Our target is a bacterial RNA-binding S4 domain-containing protein, or possibly one domain of it.

Here is its sequence: MSEPTDVPIRDDSIRLGQFLKLANLVESGAEAKPVIAAGEVRVNGETELRRGRQLREGDVVELGGQATRVTKGEGEIDVPW

And here is our starting binder, a nanobody: QVQLQESGGGLVQAGGSLRLSCAASGTTSSINQMGWYRQAPGKEREFVATILSNLKAFYADSVKGRFTISRDNAKNTVYLQMNSLKPEDTAVYYCAVSFDEDSDDYYWGQGTQVTVSS

Here is the predicted structure of the unmutated complex.
Amino acid sequence: MSEPTDVPIRDDSIRLGQFLKLANLVESGAEAKPVIAAGEVRVNGETELRRGRQLREGDVVELGGQATRVTKGEGEIDVPW
Amino acid sequence: QVQLQESGGGLVQAGGSLRLSCAASGTTSSINQMGWYRQAPGKEREFVATILSNLKAFYADSVKGRFTISRDNAKNTVYLQMNSLKPEDTAVYYCAVSFDEDSDDYYWGQGTQVTVSS
């Protein structure tokens, strides 16, 4: 089992369906909803069927033999212009 | 407004087969997903299978290898071939379509009863 790849998020949390797209765990955005409904996605080692599951820093998402970890992105930069 | 016409349900002995159909009409929009959910008495509606417009299919573990979903994009029709039926497959089967990959909203058929006797 390979070590999870870190994927930073902008906010304190992200919905599972959006994270699958952000992390490139699905081939297209259209696959996010059905792959979750089919029970192919694990969060922290357990099958997750809810596309709206909120993920936070430290959560690990697995799909298709790939594992990713949610990390906190760098502090946002306010652009004065 | 989309209308869904389901057919193919019925009573069958365990080990038998049925083929469900669902035709969608009343829309010119591309249908993102066409699929099937089922609901047994006293249980929550559960996912069975769905198929995308590019024909990639997804199945619940409980039906993999026994059920095959297909779709005819020209006819906006989805089919579910159900083989090796078991009594636990007994449920009302609902056709479900979605136009948007980001929405949890589905349009639902009225349902068709599938009863598998031992």

The site includes a largely nonpolar helical stretch of the target, Gly29, Ala30, Pro34, Val35, Ala37 and Ala38, interrupted by Glu31 and Lys33. Nearby are the target's basic Arg15, Lys21 and Arg51. Numbering runs sequentially along each chain, with no antibody scheme.

Every structure and outcome you will meet is computed, with a prediction rather than an assay deciding each verdict. In each trial we swap binder residues and compare the result with the best design so far, the template.

## Trial 1: position 32

We begin in CDR1 with p.Asn32Leu, where the asparagine only grazes the target's Ala30. Predicted binding rises. Leucine settles against that alanine, and a hydrocarbon side chain probably suits its methyl group better than an amide does. Although binder Glu101 loses a hydrogen bond to the Ala30 backbone, this design becomes the template.

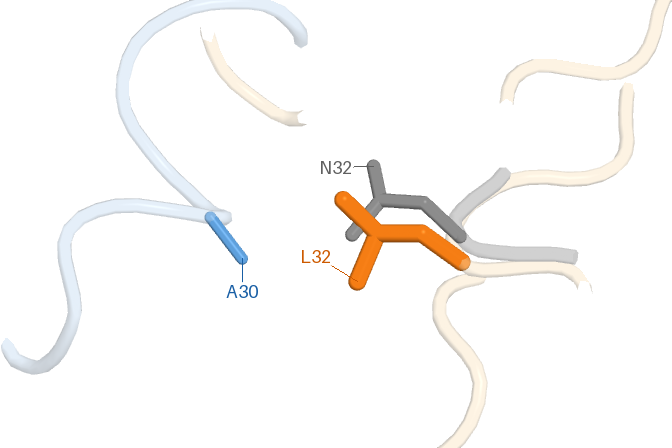
Here p.Asn32Leu is shown beside target Ala30, with the old side chain gray, the new one orange and the target blue. The close-ups each come from a single predicted structure, whose polar contacts are dashed; a bond that most other predictions lack is treated as absent in the text.

## Trial 2: positions 50 and 58

Next come p.Thr50Pro and p.Phe58Asn, both in CDR2. Thr50 rests on the target's Pro34, and Phe58 covers its Glu31, Pro34 and Val35. The pair is predicted to hinder binding severely, and the template stays. The model cannot place this binder reliably. Proline may distort the strand, and asparagine gives up a broad nonpolar face; either could be responsible.

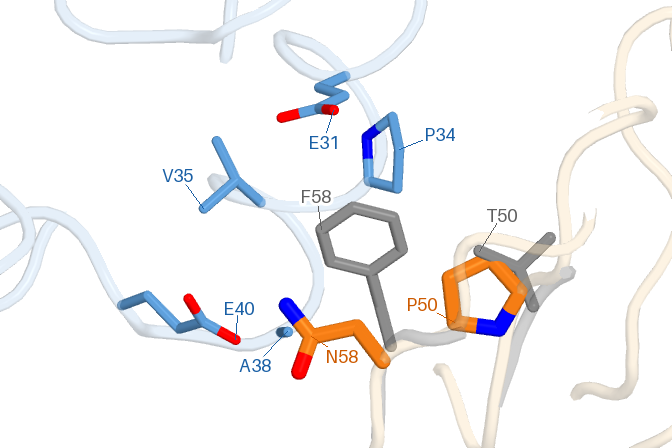
The p.Thr50Pro and p.Phe58Asn variant is laid onto the earlier pose, by target Glu31, Pro34 and Val35.

## Trial 3: positions 55 and 103

Now take p.Leu55Gly in CDR2 and p.Ser103Asp in CDR3. Leu55 has no lasting target contact, while Ser103 hydrogen-bonds through its backbone to the target's Lys33 and Arg51. The prediction classes this mutant as affinity-neutral, so we keep the template.

Gly55 makes no steady contact either, and Asp103 retains both bonds. Binder Glu101 gains hydrogen bonds to target Ala30 and Arg51, while binder Ser98 and Asp100 lose theirs to Lys33. Perhaps the changes cancel.

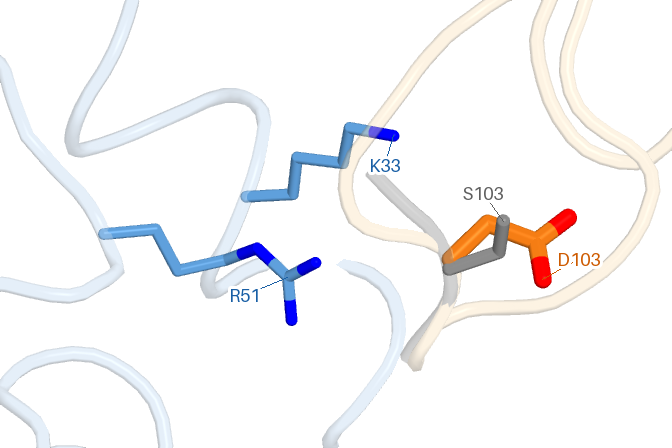
We see p.Ser103Asp with target Lys33 and Arg51.

## Trial 4: positions 103 and 106

Within CDR3 we try p.Ser103Glu and p.Tyr106Asn. Ser103 has those same backbone bonds, and Tyr106 lies against target Lys33. With these swaps, affinity is expected to increase, and we have a new template.

Glu103 keeps the backbone bonds, and Asn106 hydrogen-bonds to Lys33. The surrounding bonds shift just as in trial 3, so that shift alone is an unlikely explanation. A longer acid near basic residues might help, as might the new bond, but we cannot separate them.

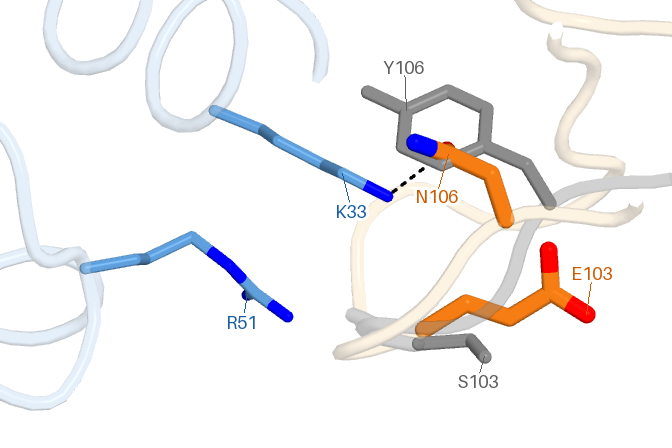
The swaps p.Ser103Glu and p.Tyr106Asn appear with target Lys33 and Arg51.

## Trial 5: positions 52 and 102

Consider p.Leu52Val with p.Asp102Gly. In CDR2, Leu52 leans on target Ala30; in CDR3, Asp102 forms a salt bridge with target Lys21 and a backbone hydrogen bond to Arg51. Modelled binding drops sharply, and we discard the pair. No dependable pose emerges. Valine has less reach, while glycine removes a charge and may loosen the loop, so both are plausible causes.

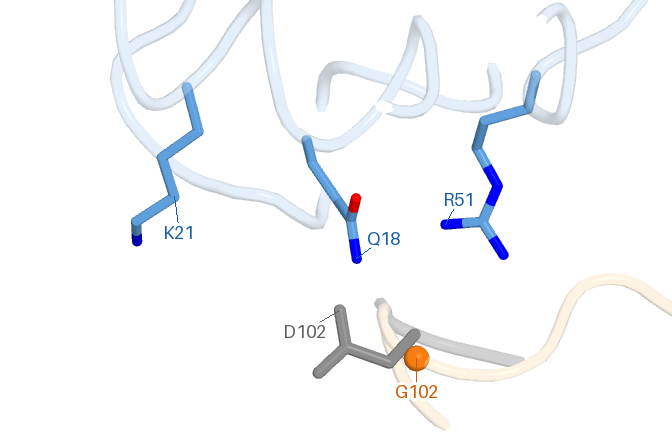
This view shows p.Asp102Gly with target Gln18, Lys21 and Arg51.

## Trial 6: positions 33 and 103

Our next swaps are p.Gln33Ser and p.Glu103Asp. Gln33, in CDR1, touches target Pro34, and Glu103 bonds through its backbone to target Lys33 and Arg51. Together they are predicted to be binding-neutral, leaving the template unchanged. Ser33 loses steady contact, while Asp103 preserves the charge and both bonds. The glutamine's contact therefore seems dispensable.

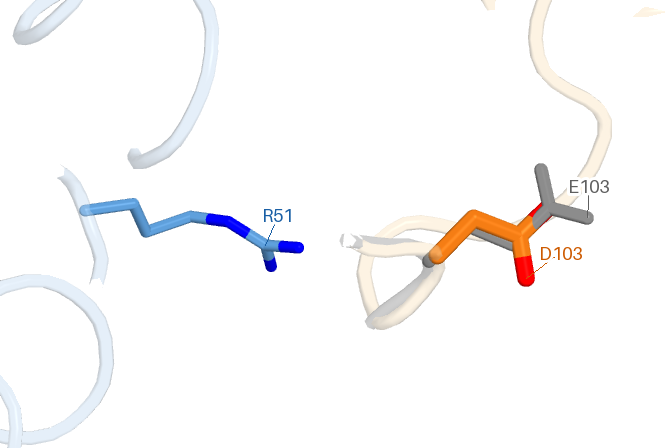
Here is p.Glu103Asp beside target Arg51.

## Trial 7: positions 33 and 101

Now we combine p.Gln33Asn with p.Glu101Trp. Gln33 meets target Pro34. Glu101, in CDR3, forms a salt bridge with target Lys21, fits against Gly29 and Ala30, and hydrogen-bonds to Ala30 and Arg51. The computed verdict is strongly affinity-reducing, and the template stands.

Asn33 just brushes target Lys33 and Pro34, and Trp101 holds no steady contact. Binder Asp102 loses its bridge to Lys21, and both it and Glu103 lose bonds to Arg51. Since shortening residue 33 was tolerated before, I suspect the bulky, uncharged tryptophan of dislodging the loop.

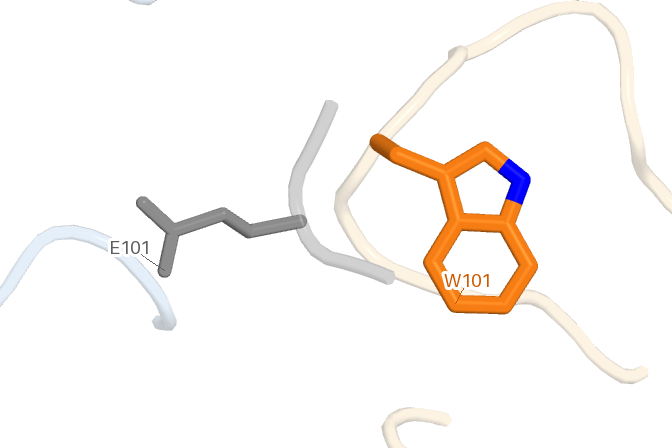
For p.Glu101Trp, the old binder is laid onto the new pose, with no target residue close enough to draw.

## Trial 8: positions 52 and 103

Here p.Leu52Val returns, this time with p.Glu103Asp. Leu52 sits against target Ala30, and Glu103 has its backbone bonds to target Lys33 and Arg51. Affinity is predicted to decrease, so neither swap is kept.

Asp103 holds both bonds, but Val52 only skims target Ala30 and Pro34, and binder Glu101 loses its hold on Ala30. Aspartate was tolerated in trial 6, which points toward valine being too short, though we never see that swap alone.

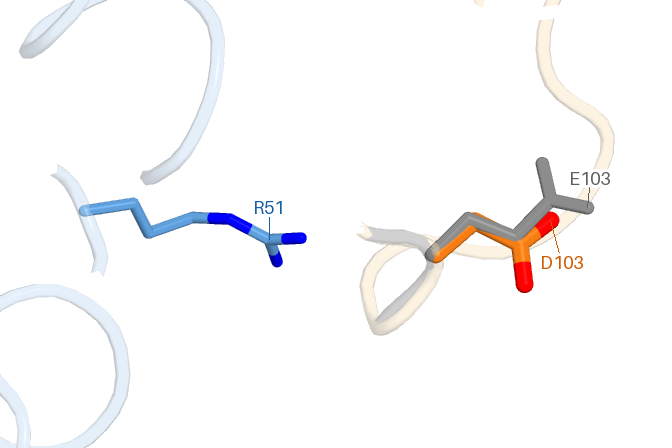
The swap p.Glu103Asp is drawn with target Arg51.

## Trial 9: positions 58 and 98

We turn to p.Phe58Leu and p.Ser98Asn. Phe58 spans target Glu31, Pro34 and Val35, while Ser98, in CDR3, is only marginally in contact with target Lys33. Binding falls steeply in the model, and we stay with the template. The binder's placement becomes uncertain. Leucine is hydrophobic but may be a poor substitute for a flat ring; crowding by Asn98 is also possible.

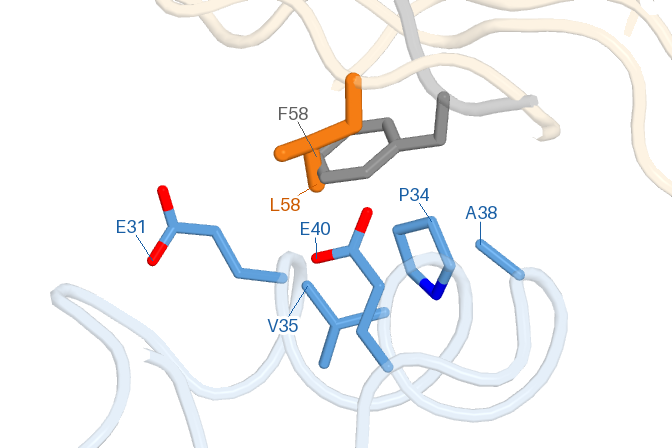
We see p.Phe58Leu with target Glu31, Pro34, Val35, Ala38 and Glu40.

## Trial 10: positions 58 and 59

Take two CDR2 neighbors, p.Phe58Asn and p.Tyr59Lys. Phe58 covers the patch around target Pro34, and Tyr59 hardly reaches target Ala38. These swaps are predicted to hinder binding greatly and are set aside. Again there is no trustworthy pose. Every variant lacking Phe58 has fared this way, which implicates the ring, although each carried a second swap.

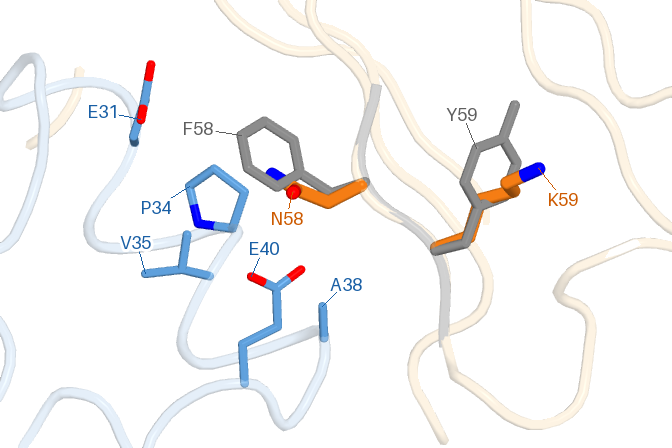
The p.Phe58Asn and p.Tyr59Lys variant is laid onto the earlier pose, by target Glu31, Pro34, Val35 and Ala38.

## Trial 11: positions 33 and 54

Next are p.Gln33Glu and p.Asn54Ser. Gln33 lies on target Pro34, while Asn54, in CDR2, has no consistent target contact. The model classes this mutant as affinity-enhancing, and it becomes our template.

Glu33 only grazes target Lys33 and Pro34, Ser54 still makes no steady contact, and binder Glu103 loses its bond to Lys33. These contacts do not explain the gain. Attraction between the new acid and the lysine is possible, but neither swap is isolated.

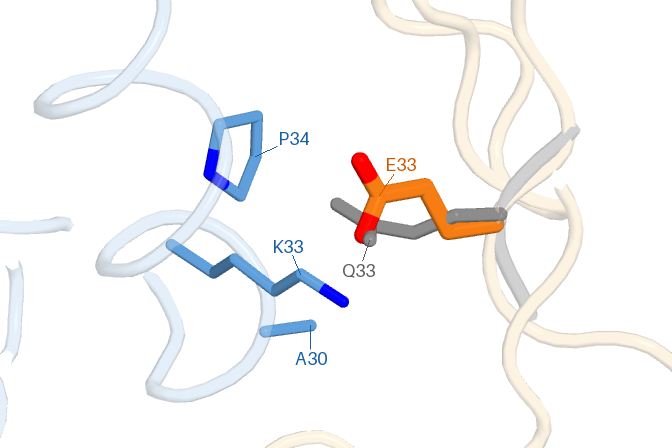
Here p.Gln33Glu appears with target Ala30, Lys33 and Pro34.

## Trial 12: position 50

Now a single swap, p.Thr50Phe, replaces the threonine resting on target Pro34. Affinity is expected to decrease substantially, so the threonine stays.

The ring contacts target Lys33 and Pro34, and binder Asp105 gains a backbone bond to Lys33. But binder Leu52 loses target Glu31, and Glu101 loses its salt bridge to target Lys21. The extra bulk probably shifts the binder, giving up more than it gains.

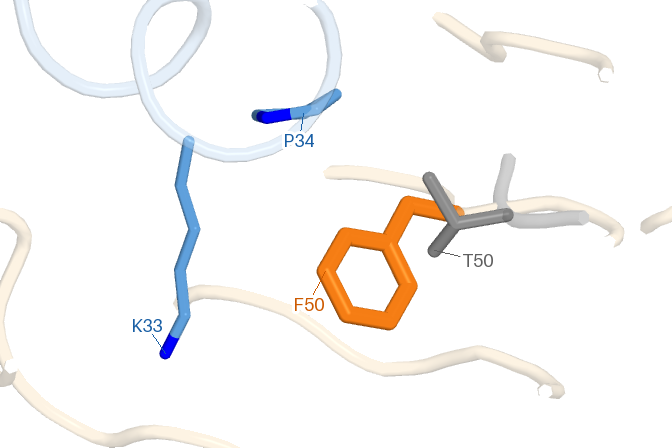
This view shows p.Thr50Phe with target Lys33 and Pro34.

## Trial 13: position 106

With p.Asn106Tyr we restore the original residue, replacing an asparagine hydrogen-bonded to target Lys33. Predicted binding holds steady, and the template keeps Asn106.

Tyrosine lies against the lysine instead. Binder Glu33 gains contact with target Pro34 as Thr50 loses it, and Glu103 recovers its bond to Lys33. Lysine offers both a charged tip and a hydrocarbon stem, which may be why either partner serves.

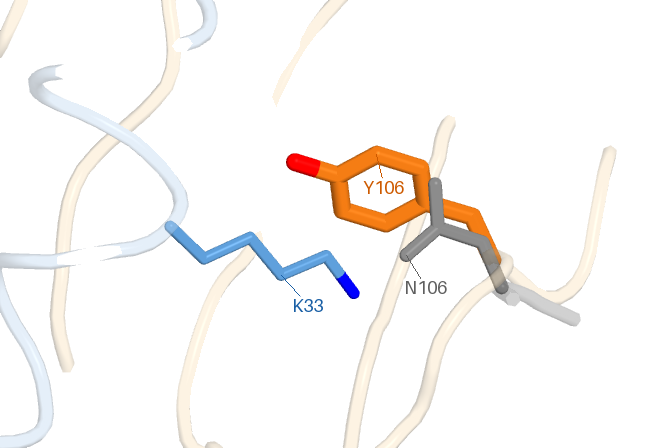
The swap p.Asn106Tyr is shown beside target Lys33.

## Trial 14: positions 32 and 98

We now pair p.Leu32Asn with p.Ser98Asp. Leu32 nestles against target Ala30, and Ser98 scarcely meets target Lys33. The combination hinders binding in the model and is not carried forward.

Asp98 makes a salt bridge with Lys33, while Asn32 retains only a glancing contact with Ala30. Given trial 1, losing leucine is the likely cost, and the new bridge evidently does not repay it.

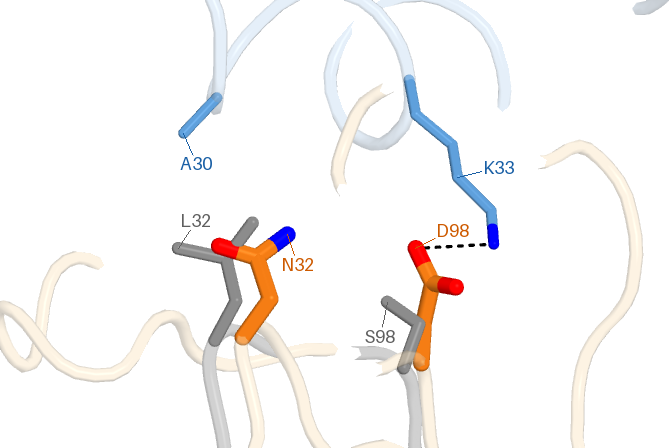
We see p.Leu32Asn and p.Ser98Asp with target Ala30 and Lys33.

## Trial 15: positions 32 and 104

Consider p.Leu32Phe and p.Asp104Ile. Leu32 contacts target Ala30, and Asp104, in CDR3, forms salt bridges with target Arg15 and Arg51. The prediction is strongly affinity-reducing, so the template remains.

Phe32 still rests on Ala30, but Ile104 merely brushes target Lys33 and Arg51. Binder Leu52 also loses target Glu31, and Glu101 loses Gly29. Leaving the arginines without their acidic partner is the likelier cause, though the larger ring may contribute.

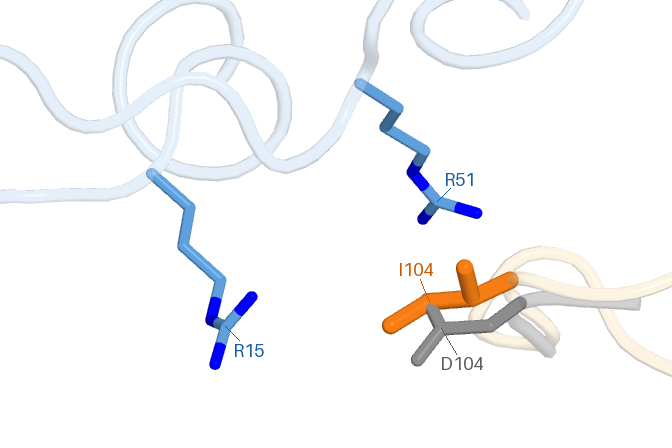
Here is p.Asp104Ile with target Arg15 and Arg51.

## Trial 16: position 59

We try p.Tyr59Leu, where the tyrosine only skims target Ala38. Affinity is expected to stay put, and we retain the template. Leucine makes the same faint contact, suggesting that this peripheral position needs no aromatic ring.

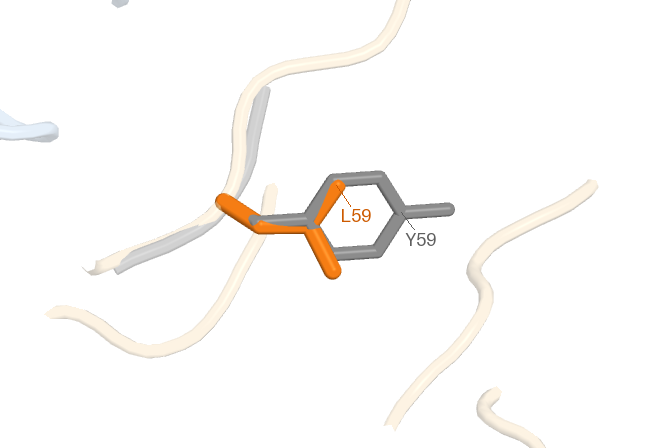
The swap p.Tyr59Leu is shown, with no target residue close enough to draw.

## What this target wants

The best design is the template from trial 11, carrying p.Asn32Leu, p.Gln33Glu, p.Asn54Ser, p.Ser103Glu and p.Tyr106Asn. Its interface is modelled with confidence, and it is predicted to bind far better than the starting nanobody.

Here is its sequence: QVQLQESGGGLVQAGGSLRLSCAASGTTSSILEMGWYRQAPGKEREFVATILSSLKAFYADSVKGRFTISRDNAKNTVYLQMNSLKPEDTAVYYCAVSFDEDEDDNYWGQGTQVTVSS

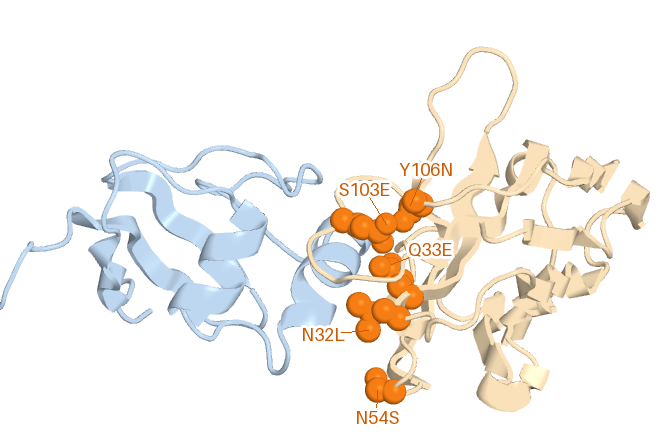
The whole final complex shows the target in pale blue, the binder in pale orange and the changed side chains as orange spheres.

The predictions favor closely fitted, mostly nonpolar side chains over the target's helix. That means binder leucines at 32 and 52 against Ala30, a compact threonine at 50 against Pro34, and phenylalanine at 58 across Glu31, Pro34 and Val35. Two binder residues we never varied complete this face: framework Phe47 covers target Ala37 and Ala38, and Lys56 bridges to target Glu31.

On the basic side, they favor an acidic CDR3, with Glu101 and Asp102 facing target Lys21, and Asp104 facing target Arg15 and Arg51. Binder position 103 appears to accept either acid, 106 takes asparagine or tyrosine, and 59 takes tyrosine or leucine.

They disfavor a bulky ring at 50 and, on the evidence of paired swaps, shortening the leucines, replacing Phe58, or removing the acids at 101, 102 and 104. And an added contact is not enough to raise predicted affinity if it comes at the expense of these.